# Reading an antibody interface with a DUF7455 protein

The target, a DUF7455 domain-containing protein from Microbacterium: MVPNADAPIEHVPSRLTSQDRCDACGAQAYIAATVNGSELLYCAHHGRRFAPRLRPLASRWTDETQRLGT

The starting antibody Fv: VH: QVQLVQSGAEVKKPGASVKVSCKAFGYTRDSHLMHWVRQAPGQGLEWVGWILPIINDTNYAQKFQGRVTMTRDTSISTAYMELSRLRSDDTAVYYCARRTTSPTGLGIWGQGTMVTVSS VL: DIQMTQSPSSVSASVGDRVTIACRASESIDDLLNWYQQRPGKAPQLLIYAASSLQSGVPSRFSGSGSGTDFTLTINSLQPEDFATYYCQQNDGDSWTFGGGTKLEIK

Modelled complex:
Amino acid sequence: MVPNADAPIEHVPSRLTSQDRCDACGAQAYIAATVNGSELLYCAHHGRRFAPRLRPLASRWTDETQRLGT
Amino acid sequence: QVQLVQSGAEVKKPGASVKVSCKAFGYTRDSHLMHWVRQAPGQGLEWVGWILPIINDTNYAQKFQGRVTMTRDTSISTAYMELSRLRSDDTAVYYCARRTTSPTGLGIWGQGTMVTVSS
Amino acid sequence: DIQMTQSPSSVSASVGDRVTIACRASESIDDLLNWYQQRPGKAPQLLIYAASSLQSGVPSRFSGSGSGTDFTLTINSLQPEDFATYYCQQNDGDSWTFGGGTKLEIK
């Protein structure tokens, strides 16, 4: 969503909890992707590594990595 | 239910190359990592590397950098591991493996491929 | 690379015994540790993931504990099919590392 400067930002509930783990390394996941009907979970590191080539193939891409700063 | 079936045993001379295949049967996920693990006779398990088939991304153990190449053909649900410049201490069973629905760990393993390197 | 040290390298035990196998990482890996069972002539099978989570289909007599650097696999009430080699394995970061293995033999 690209916010209008005058519009309130809608809150989107978090999809990921501390129990969700990266498919590549098992660390806490902050990225969820739907690719060919399968949900894939990645930590910030592997999400960044795979995103350039994987994100264009995903029907959904949820990036919660800003939660790392909280 | 996914099954991994590997190619048959190989006997090679030092200096040659070997290419082992791993075909997935059942519901296949080229979006999941495929790992390769080897085991020399009487020895422990050794991780070789992984490939992410859908984007052709690879990561190899440092010991194998420059000698291993992992590839795939997603149209036939098959991953490959090629090891070059073979030497006698490359004699091992080579396994492909991937995760199940569990978030980590390798829950699905191929039957293994024995590669023997002898002069 | 993270070194994984397993102990003991072998253990002899009787059916019904409790067996404990230790695994130590050279640096903290949080709970990013898995345990595998390998029967002679067979591929490894996953037992425990994320240090303590039991893989589906694995009997409840198997349990894992630990975090950081020290981890333990426990087998309660040992059964004849449990005589095998057990491996720990870390997956923290890009390089995976297995422990040296623990061979469990019937006394």

The site includes a target loop from R21 to A27, strand residues V35, L40 and Y42, and a helical surface carrying H45, H46, R49, F50, R53, L54 and L57. Binder residues are marked HC (heavy chain) or LC (light chain), and unmarked residues belong to the target. Numbering runs sequentially along each chain and follows no antibody scheme.

All structures and binding outcomes here are predicted, not measured. Each variant is built on the current lead, initially the starting design, and its mutations carry forward only if it becomes the new lead.

## HC CDR2 and the helical surface

Q: Relative to the current lead, is HC N59E a tighter or a looser binder?

A: Neither; predicted affinity is about the same. HC N59 only grazes R49, whereas glutamate forms a salt bridge with it. The cost of drawing both charges away from water may cancel their attraction.

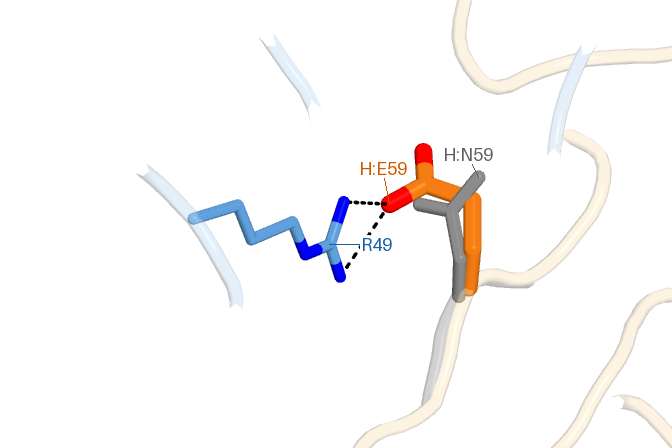
HC N59E beside R49, with the old side chain gray, the new one orange and the target residue blue. Each close-up shows one of several predicted models, with close polar atoms joined by dashes; a bond that most other predictions lack is treated as absent in the text.

Q: Suppose someone swaps in HC D57T. Is that an upgrade for binding?

A: No, a predicted downgrade. HC D57 forms salt bridges with R49 and R53 and rests against R53. Threonine offers only a hydrogen bond to R53, probably too little to replace the charge pairing.

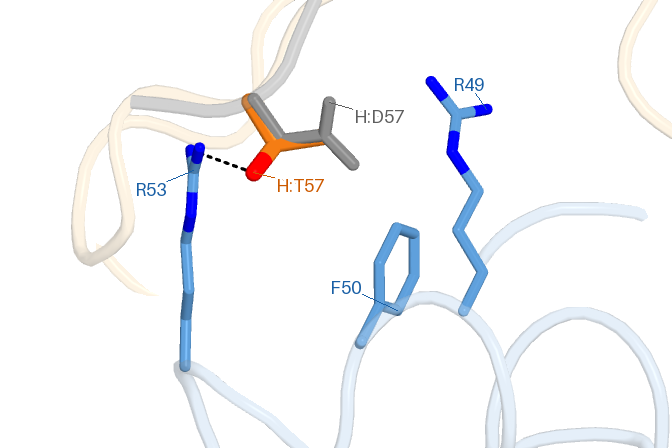
HC D57T with target R49, F50 and R53.

Q: Could HC I54V weaken the interaction?

A: Unlikely; it is expected to stay similar. HC I54 packs against L57, while the shorter valine skims V35, N36, L54 and L57. HC S31 gains contact with V35, which may offset the lighter packing.

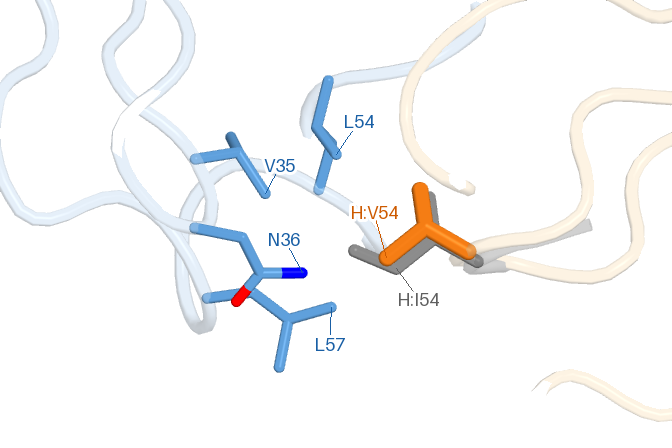
HC I54V with target V35, N36, L54 and L57.

Q: Does HC L52F/I55M with LC A50E/D94S bind more tightly or more loosely?

A: Far more loosely, by prediction. In the lead, HC L52 and HC I55 cover F50, LC A50 brushes R21, and LC D94 hydrogen-bonds to H46. The variant cannot be placed reliably on the target, so its contacts are unknown and no single mutation takes the blame.

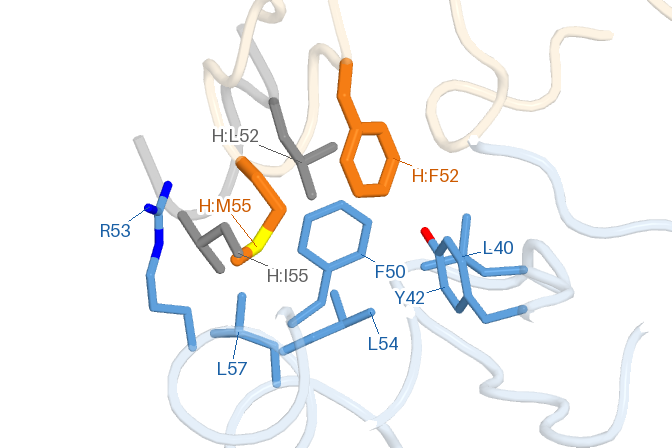
HC L52F/I55M with target L40, Y42, F50, R53, L54 and L57.

## HC CDR3 and its neighbouring loops

Q: Would HC T104G be an upgrade for binding?

A: Yes, a predicted upgrade, and it becomes the current lead. HC T104 presses against G26, whereas glycine only brushes C25 and G26. Lighter contact does not itself explain the gain. Glycine's small size and backbone freedom may let the two loops fit with less strain.

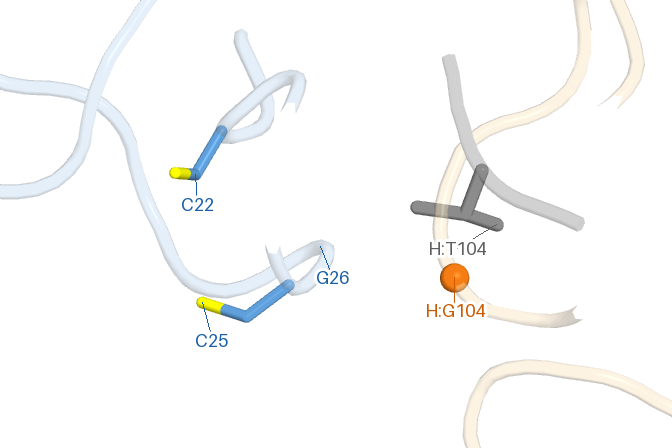
HC T104G with target C22, C25 and G26.

Q: Could HC I54M/D57W/P103L/G104Q weaken the interaction?

A: Yes, predicted binding is much weaker. The binder shifts, and HC M54 meets S38 and L40 instead of L54 and L57. HC W57 trades the R49 salt bridge for packing against F50, R53 and L54. HC L103 leaves R21, while HC Q104 lies along C25 to A27. New contacts form at D23, but HC W50 loses R49 and HC L52 loses F50. Together, the larger side chains may prevent the earlier fit.

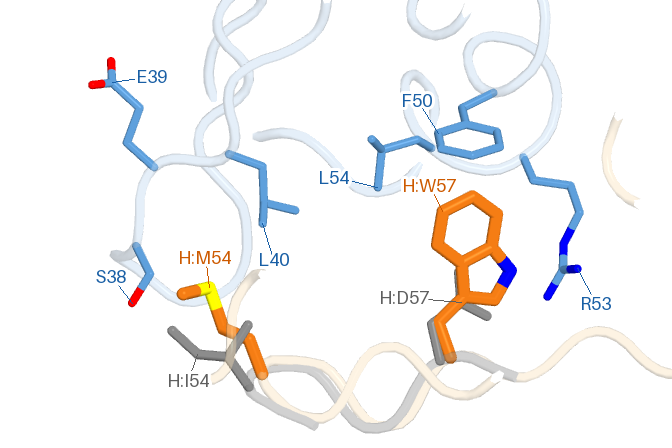
HC I54M/D57W with target S38, L40, F50, R53 and L54, the old binder laid onto the new pose.

Q: Is HC L33D/L52R/T58S/G104D a tighter or a looser binder than the current lead?

A: Much looser in the prediction, with no dependable bound structure. In the lead, HC L33 packs against A24, HC L52 meets F50, the HC T58 backbone bonds to R49, and HC G104 skims the target loop. Charges at nonpolar contacts are plausibly costly, though the mutations cannot be judged separately.

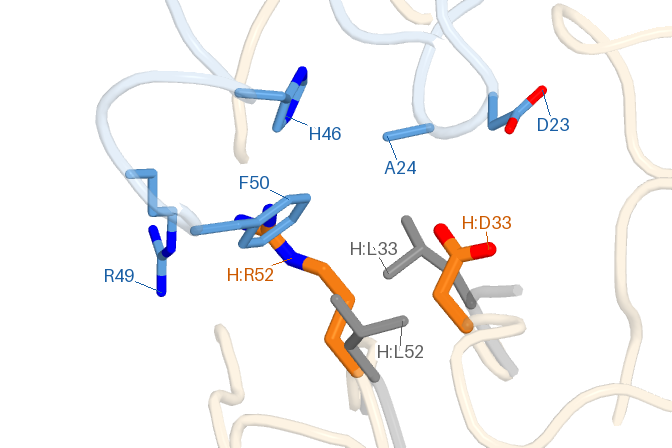
HC L33D/L52R laid onto the earlier pose, with target D23, A24, H46, R49 and F50.

Q: Suppose someone introduces HC D57L/N59Y/R99K with LC D31Y. Is binding upgraded?

A: No, the prediction is more of a wash. HC L57 exchanges the R49 salt bridge for contact with F50, and HC K99 stays against D23 without arginine's salt bridge. The tyrosines build on faint contacts: HC Y59 packs against R49, and LC Y31 packs and hydrogen-bonds with R21. HC W50 and HC T58 lose their hold on R49, while LC G93 gains a backbone bond to H46. Gains and losses appear to balance.

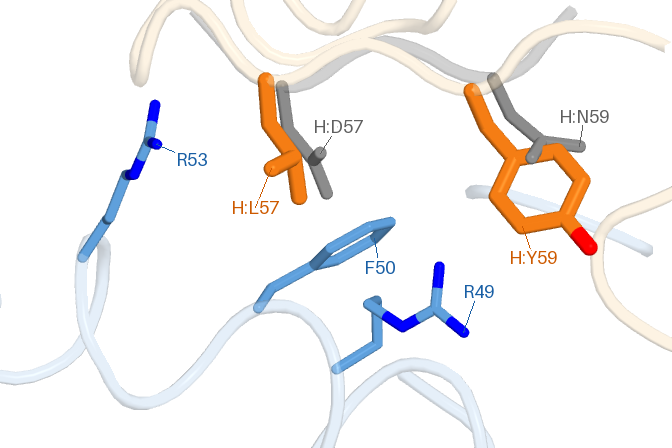
HC D57L/N59Y with target R49, F50 and R53.

Q: Might HC I54L/I55L/G104A with LC N91D weaken the interaction?

A: Yes, it is predicted to. HC L55 preserves isoleucine's contacts, but HC L54 leaves L57 and only grazes target L54. HC A104 makes no lasting contact, LC D91 lacks asparagine's hydrogen bond to the C25 backbone, and LC D94 stops packing against R49. Losses at both the helical surface and the loop may contribute.

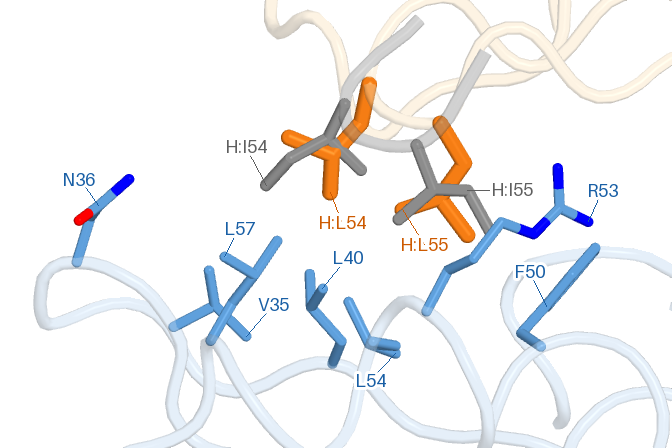
HC I54L/I55L with target V35, F50, R53, L54 and L57.

Q: Does HC P103S make a tighter or a looser binder?

A: Looser, as modelled. Proline rests against R21, while serine finds no stable partner. HC I54 gains V35 and HC R99 bonds to the C22 backbone, but in this setting those gains apparently cannot replace proline's packing or rigidity.

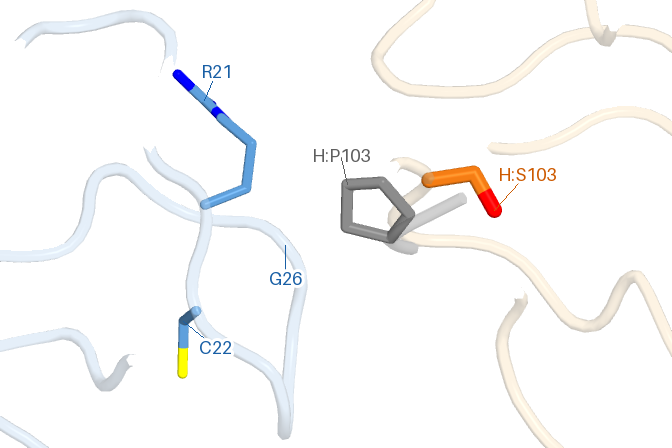
HC P103S with target R21, C22 and G26.

## The HC loops across strands, helices and loop

Q: Would swapping in HC I54Y upgrade binding?

A: No, it is a computed downgrade. Tyrosine keeps the packing against L54 and L57 and adds V35, while HC D57 gains F50. These contacts do not explain the loss, although the large ring may fit with some strain.

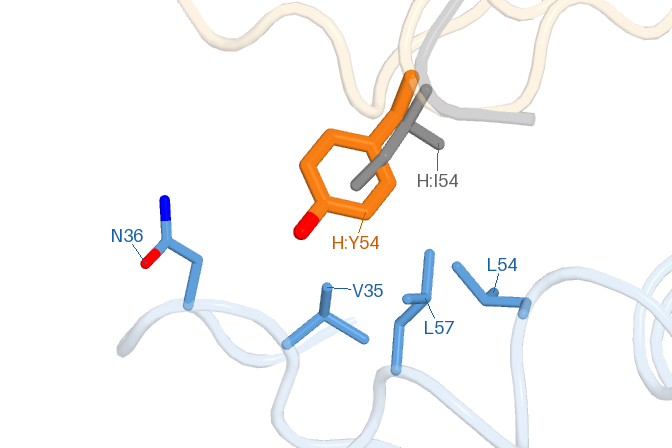
HC I54Y with target V35, N36, L54 and L57.

Q: Could HC T58D weaken the interaction?

A: Unlikely; predicted binding stays similar. Both residues hydrogen-bond to R49 through their backbone, which probably makes the side chain less important.

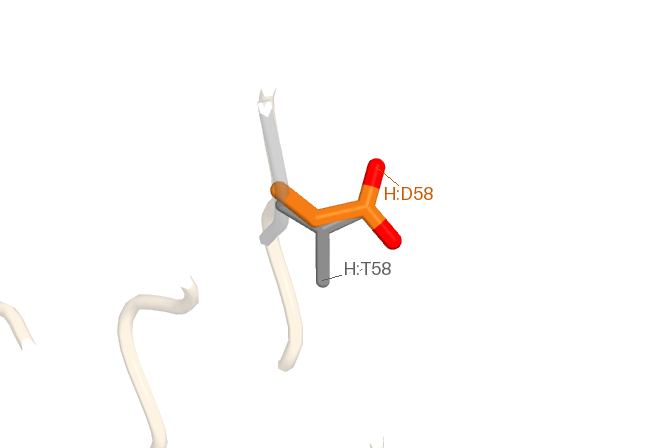
HC T58D, with no target residue close enough to be drawn.

Q: Relative to the current lead, is HC R29F/L52Y/R99N/P103S tighter or looser?

A: Tighter by prediction, and it becomes the current lead. HC Y52 retains F50 and adds packing and a hydrogen bond with Y42, as suits a ring bearing a hydroxyl. HC N99 replaces the D23 salt bridge with a bond to that residue's backbone. HC S103 leaves R21 to skim C22 through G26, HC F29 gives up arginine's bond to S38, and HC S31 leaves L40.

Elsewhere, HC G104 bonds backbone to backbone with C25, HC I54 gains V35, and the LC G93 backbone bonds to H46. The credit belongs to the set. Since HC P103S alone lowers predicted binding, its cost is either outweighed or changed by its companions.

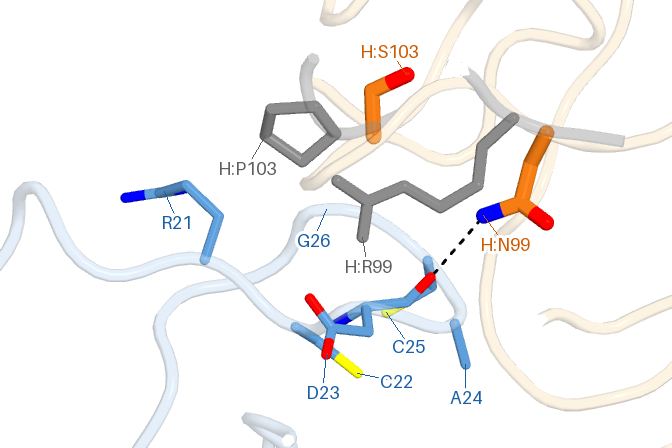
HC R99N/P103S with target R21 through G26.

## HC and LC around A24 and C25

Q: Suppose someone swaps in LC W96F. Is that an upgrade?

A: No, predicted binding falls. Either ring only grazes A24. HC S102 gains a backbone bond to D23, LC D31 a salt bridge to R21, and LC L32 contact with G26, but the HC G104 bond to C25 disappears. Tryptophan may act indirectly by supporting the neighbouring loops.

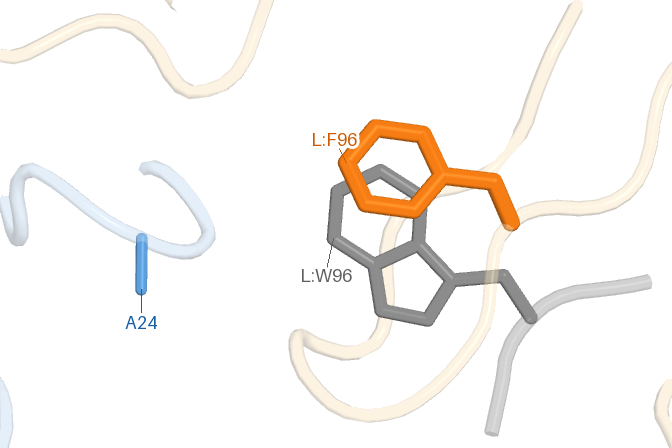
LC W96F with target A24.

Q: Could HC L33G weaken the interaction?

A: Yes, and the predicted loss is large. Leucine covers A24, which glycine cannot reach. HC W50 also loses R49 and LC G93 loses H46, although HC D57 gains F50. Removing the side chain probably leaves a cavity that unsettles nearby contacts.

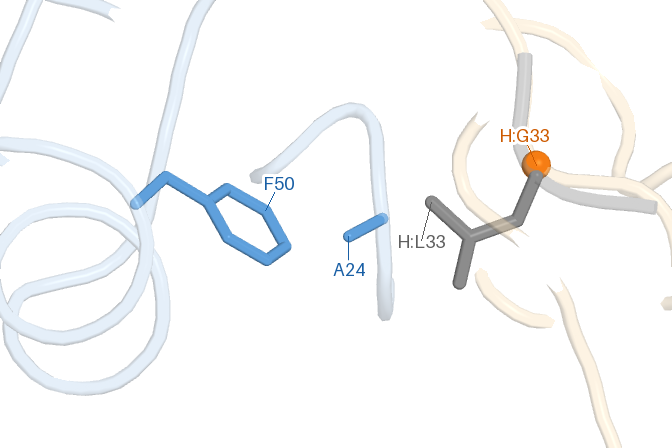
HC L33G with target A24 and F50.

Q: Is HC Y52M/S102Y/S103G with LC D94A a tighter or a looser binder?

A: Far looser, as modelled. HC M52 meets F50 and L54 but loses Y42. LC A94 gives up aspartate's hydrogen bonds to H45 and H46 and its salt bridge with R49. HC G103 only brushes R21, and the HC G104 bond to C25 is lost. HC Y102 turns light contacts into bonds with R21, D23 and E39, but these apparently cannot repay the combined losses.

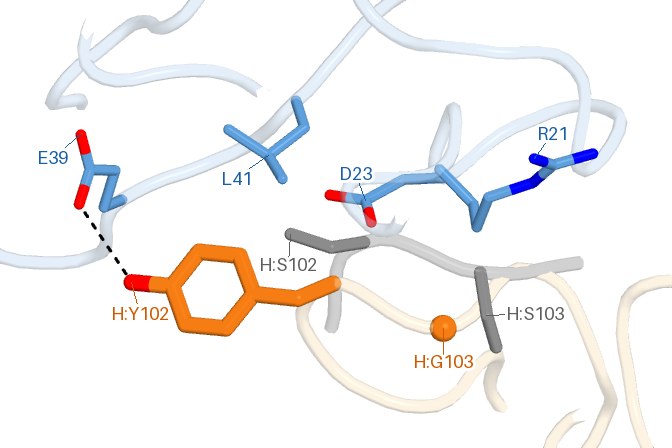
HC S102Y/S103G with target R21, D23, E39 and L41, the old binder laid onto the new pose.

Q: Would LC N91S be an upgrade for binding?

A: No, a predicted wash. Serine keeps the hydrogen bond to the C25 backbone and also packs there, suggesting that either small donor serves. Added polar contacts with R21, D23 and A24 elsewhere bring no clear benefit.

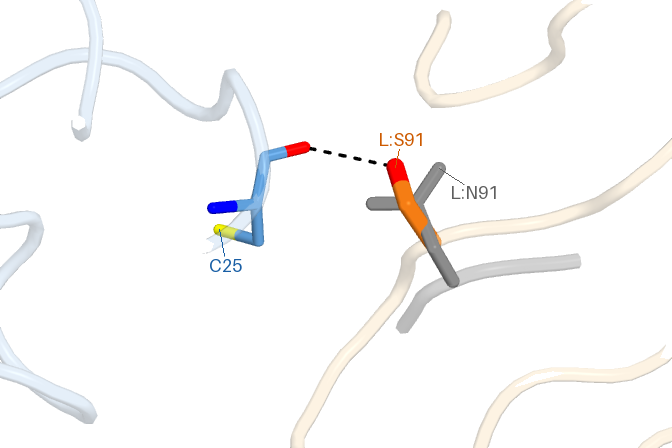
LC N91S with target C25.

Q: Could HC M34V/Y52L/T101K/G107D weaken the interaction?

A: Unlikely; computed binding stays similar. HC L52 keeps F50 but loses Y42, while HC K101 forms a salt bridge with D23 where threonine has no regular contact. HC positions 34 and 107 remain off the target. The salt bridge and new contacts with A24, L40 and F50 may compensate for losing tyrosine.

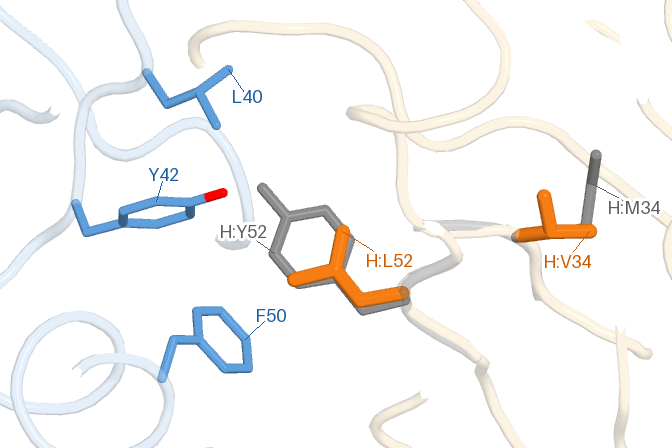
HC M34V/Y52L with target L40, Y42 and F50.

## The whole interface

The best design overall carries HC R29F/L52Y/R99N/P103S/T104G and an unchanged LC. It is predicted to bind far better than the start, with a confidently modelled interface.

Its sequence: VH: QVQLVQSGAEVKKPGASVKVSCKAFGYTFDSHLMHWVRQAPGQGLEWVGWIYPIINDTNYAQKFQGRVTMTRDTSISTAYMELSRLRSDDTAVYYCARNTTSSGGLGIWGQGTMVTVSS VL: DIQMTQSPSSVSASVGDRVTIACRASESIDDLLNWYQQRPGKAPQLLIYAASSLQSGVPSRFSGSGSGTDFTLTINSLQPEDFATYYCQQNDGDSWTFGGGTKLEIK

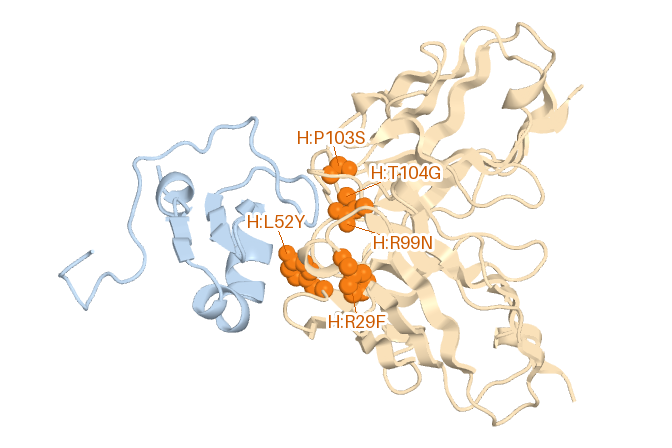
The final complex, with the target pale blue, the binder pale orange and side chains that differ from the start as orange spheres.

At the target loop, the predictions favor a hydrophobic HC L33 over A24 and compact residues that bond to the backbone: HC N99 at D23, and HC G104 and asparagine or serine at LC 91 beside C25. LC W96 is preferred to phenylalanine despite its faint contact.

Across the helices and strands, they favor nonpolar packing around F50 from HC W50, HC Y52 and HC I55, with isoleucine or valine at HC 54. HC Y52 also reaches Y42, though leucine serves in a suitable combination. Acidic HC D57 and LC D94 complement R49, and LC D94 also bonds to H45 and H46. Leucine at HC 57 is tolerated alongside other mutations, and HC 58 and 59 allow some variation.

The predictions argue against glycine at HC 33, tyrosine at HC 54, threonine at HC 57 and HC P103S on its own. Combinations that put charges on nonpolar contacts or add bulk across several loops at once also call for caution, and an extra contact or salt bridge does not by itself raise predicted affinity.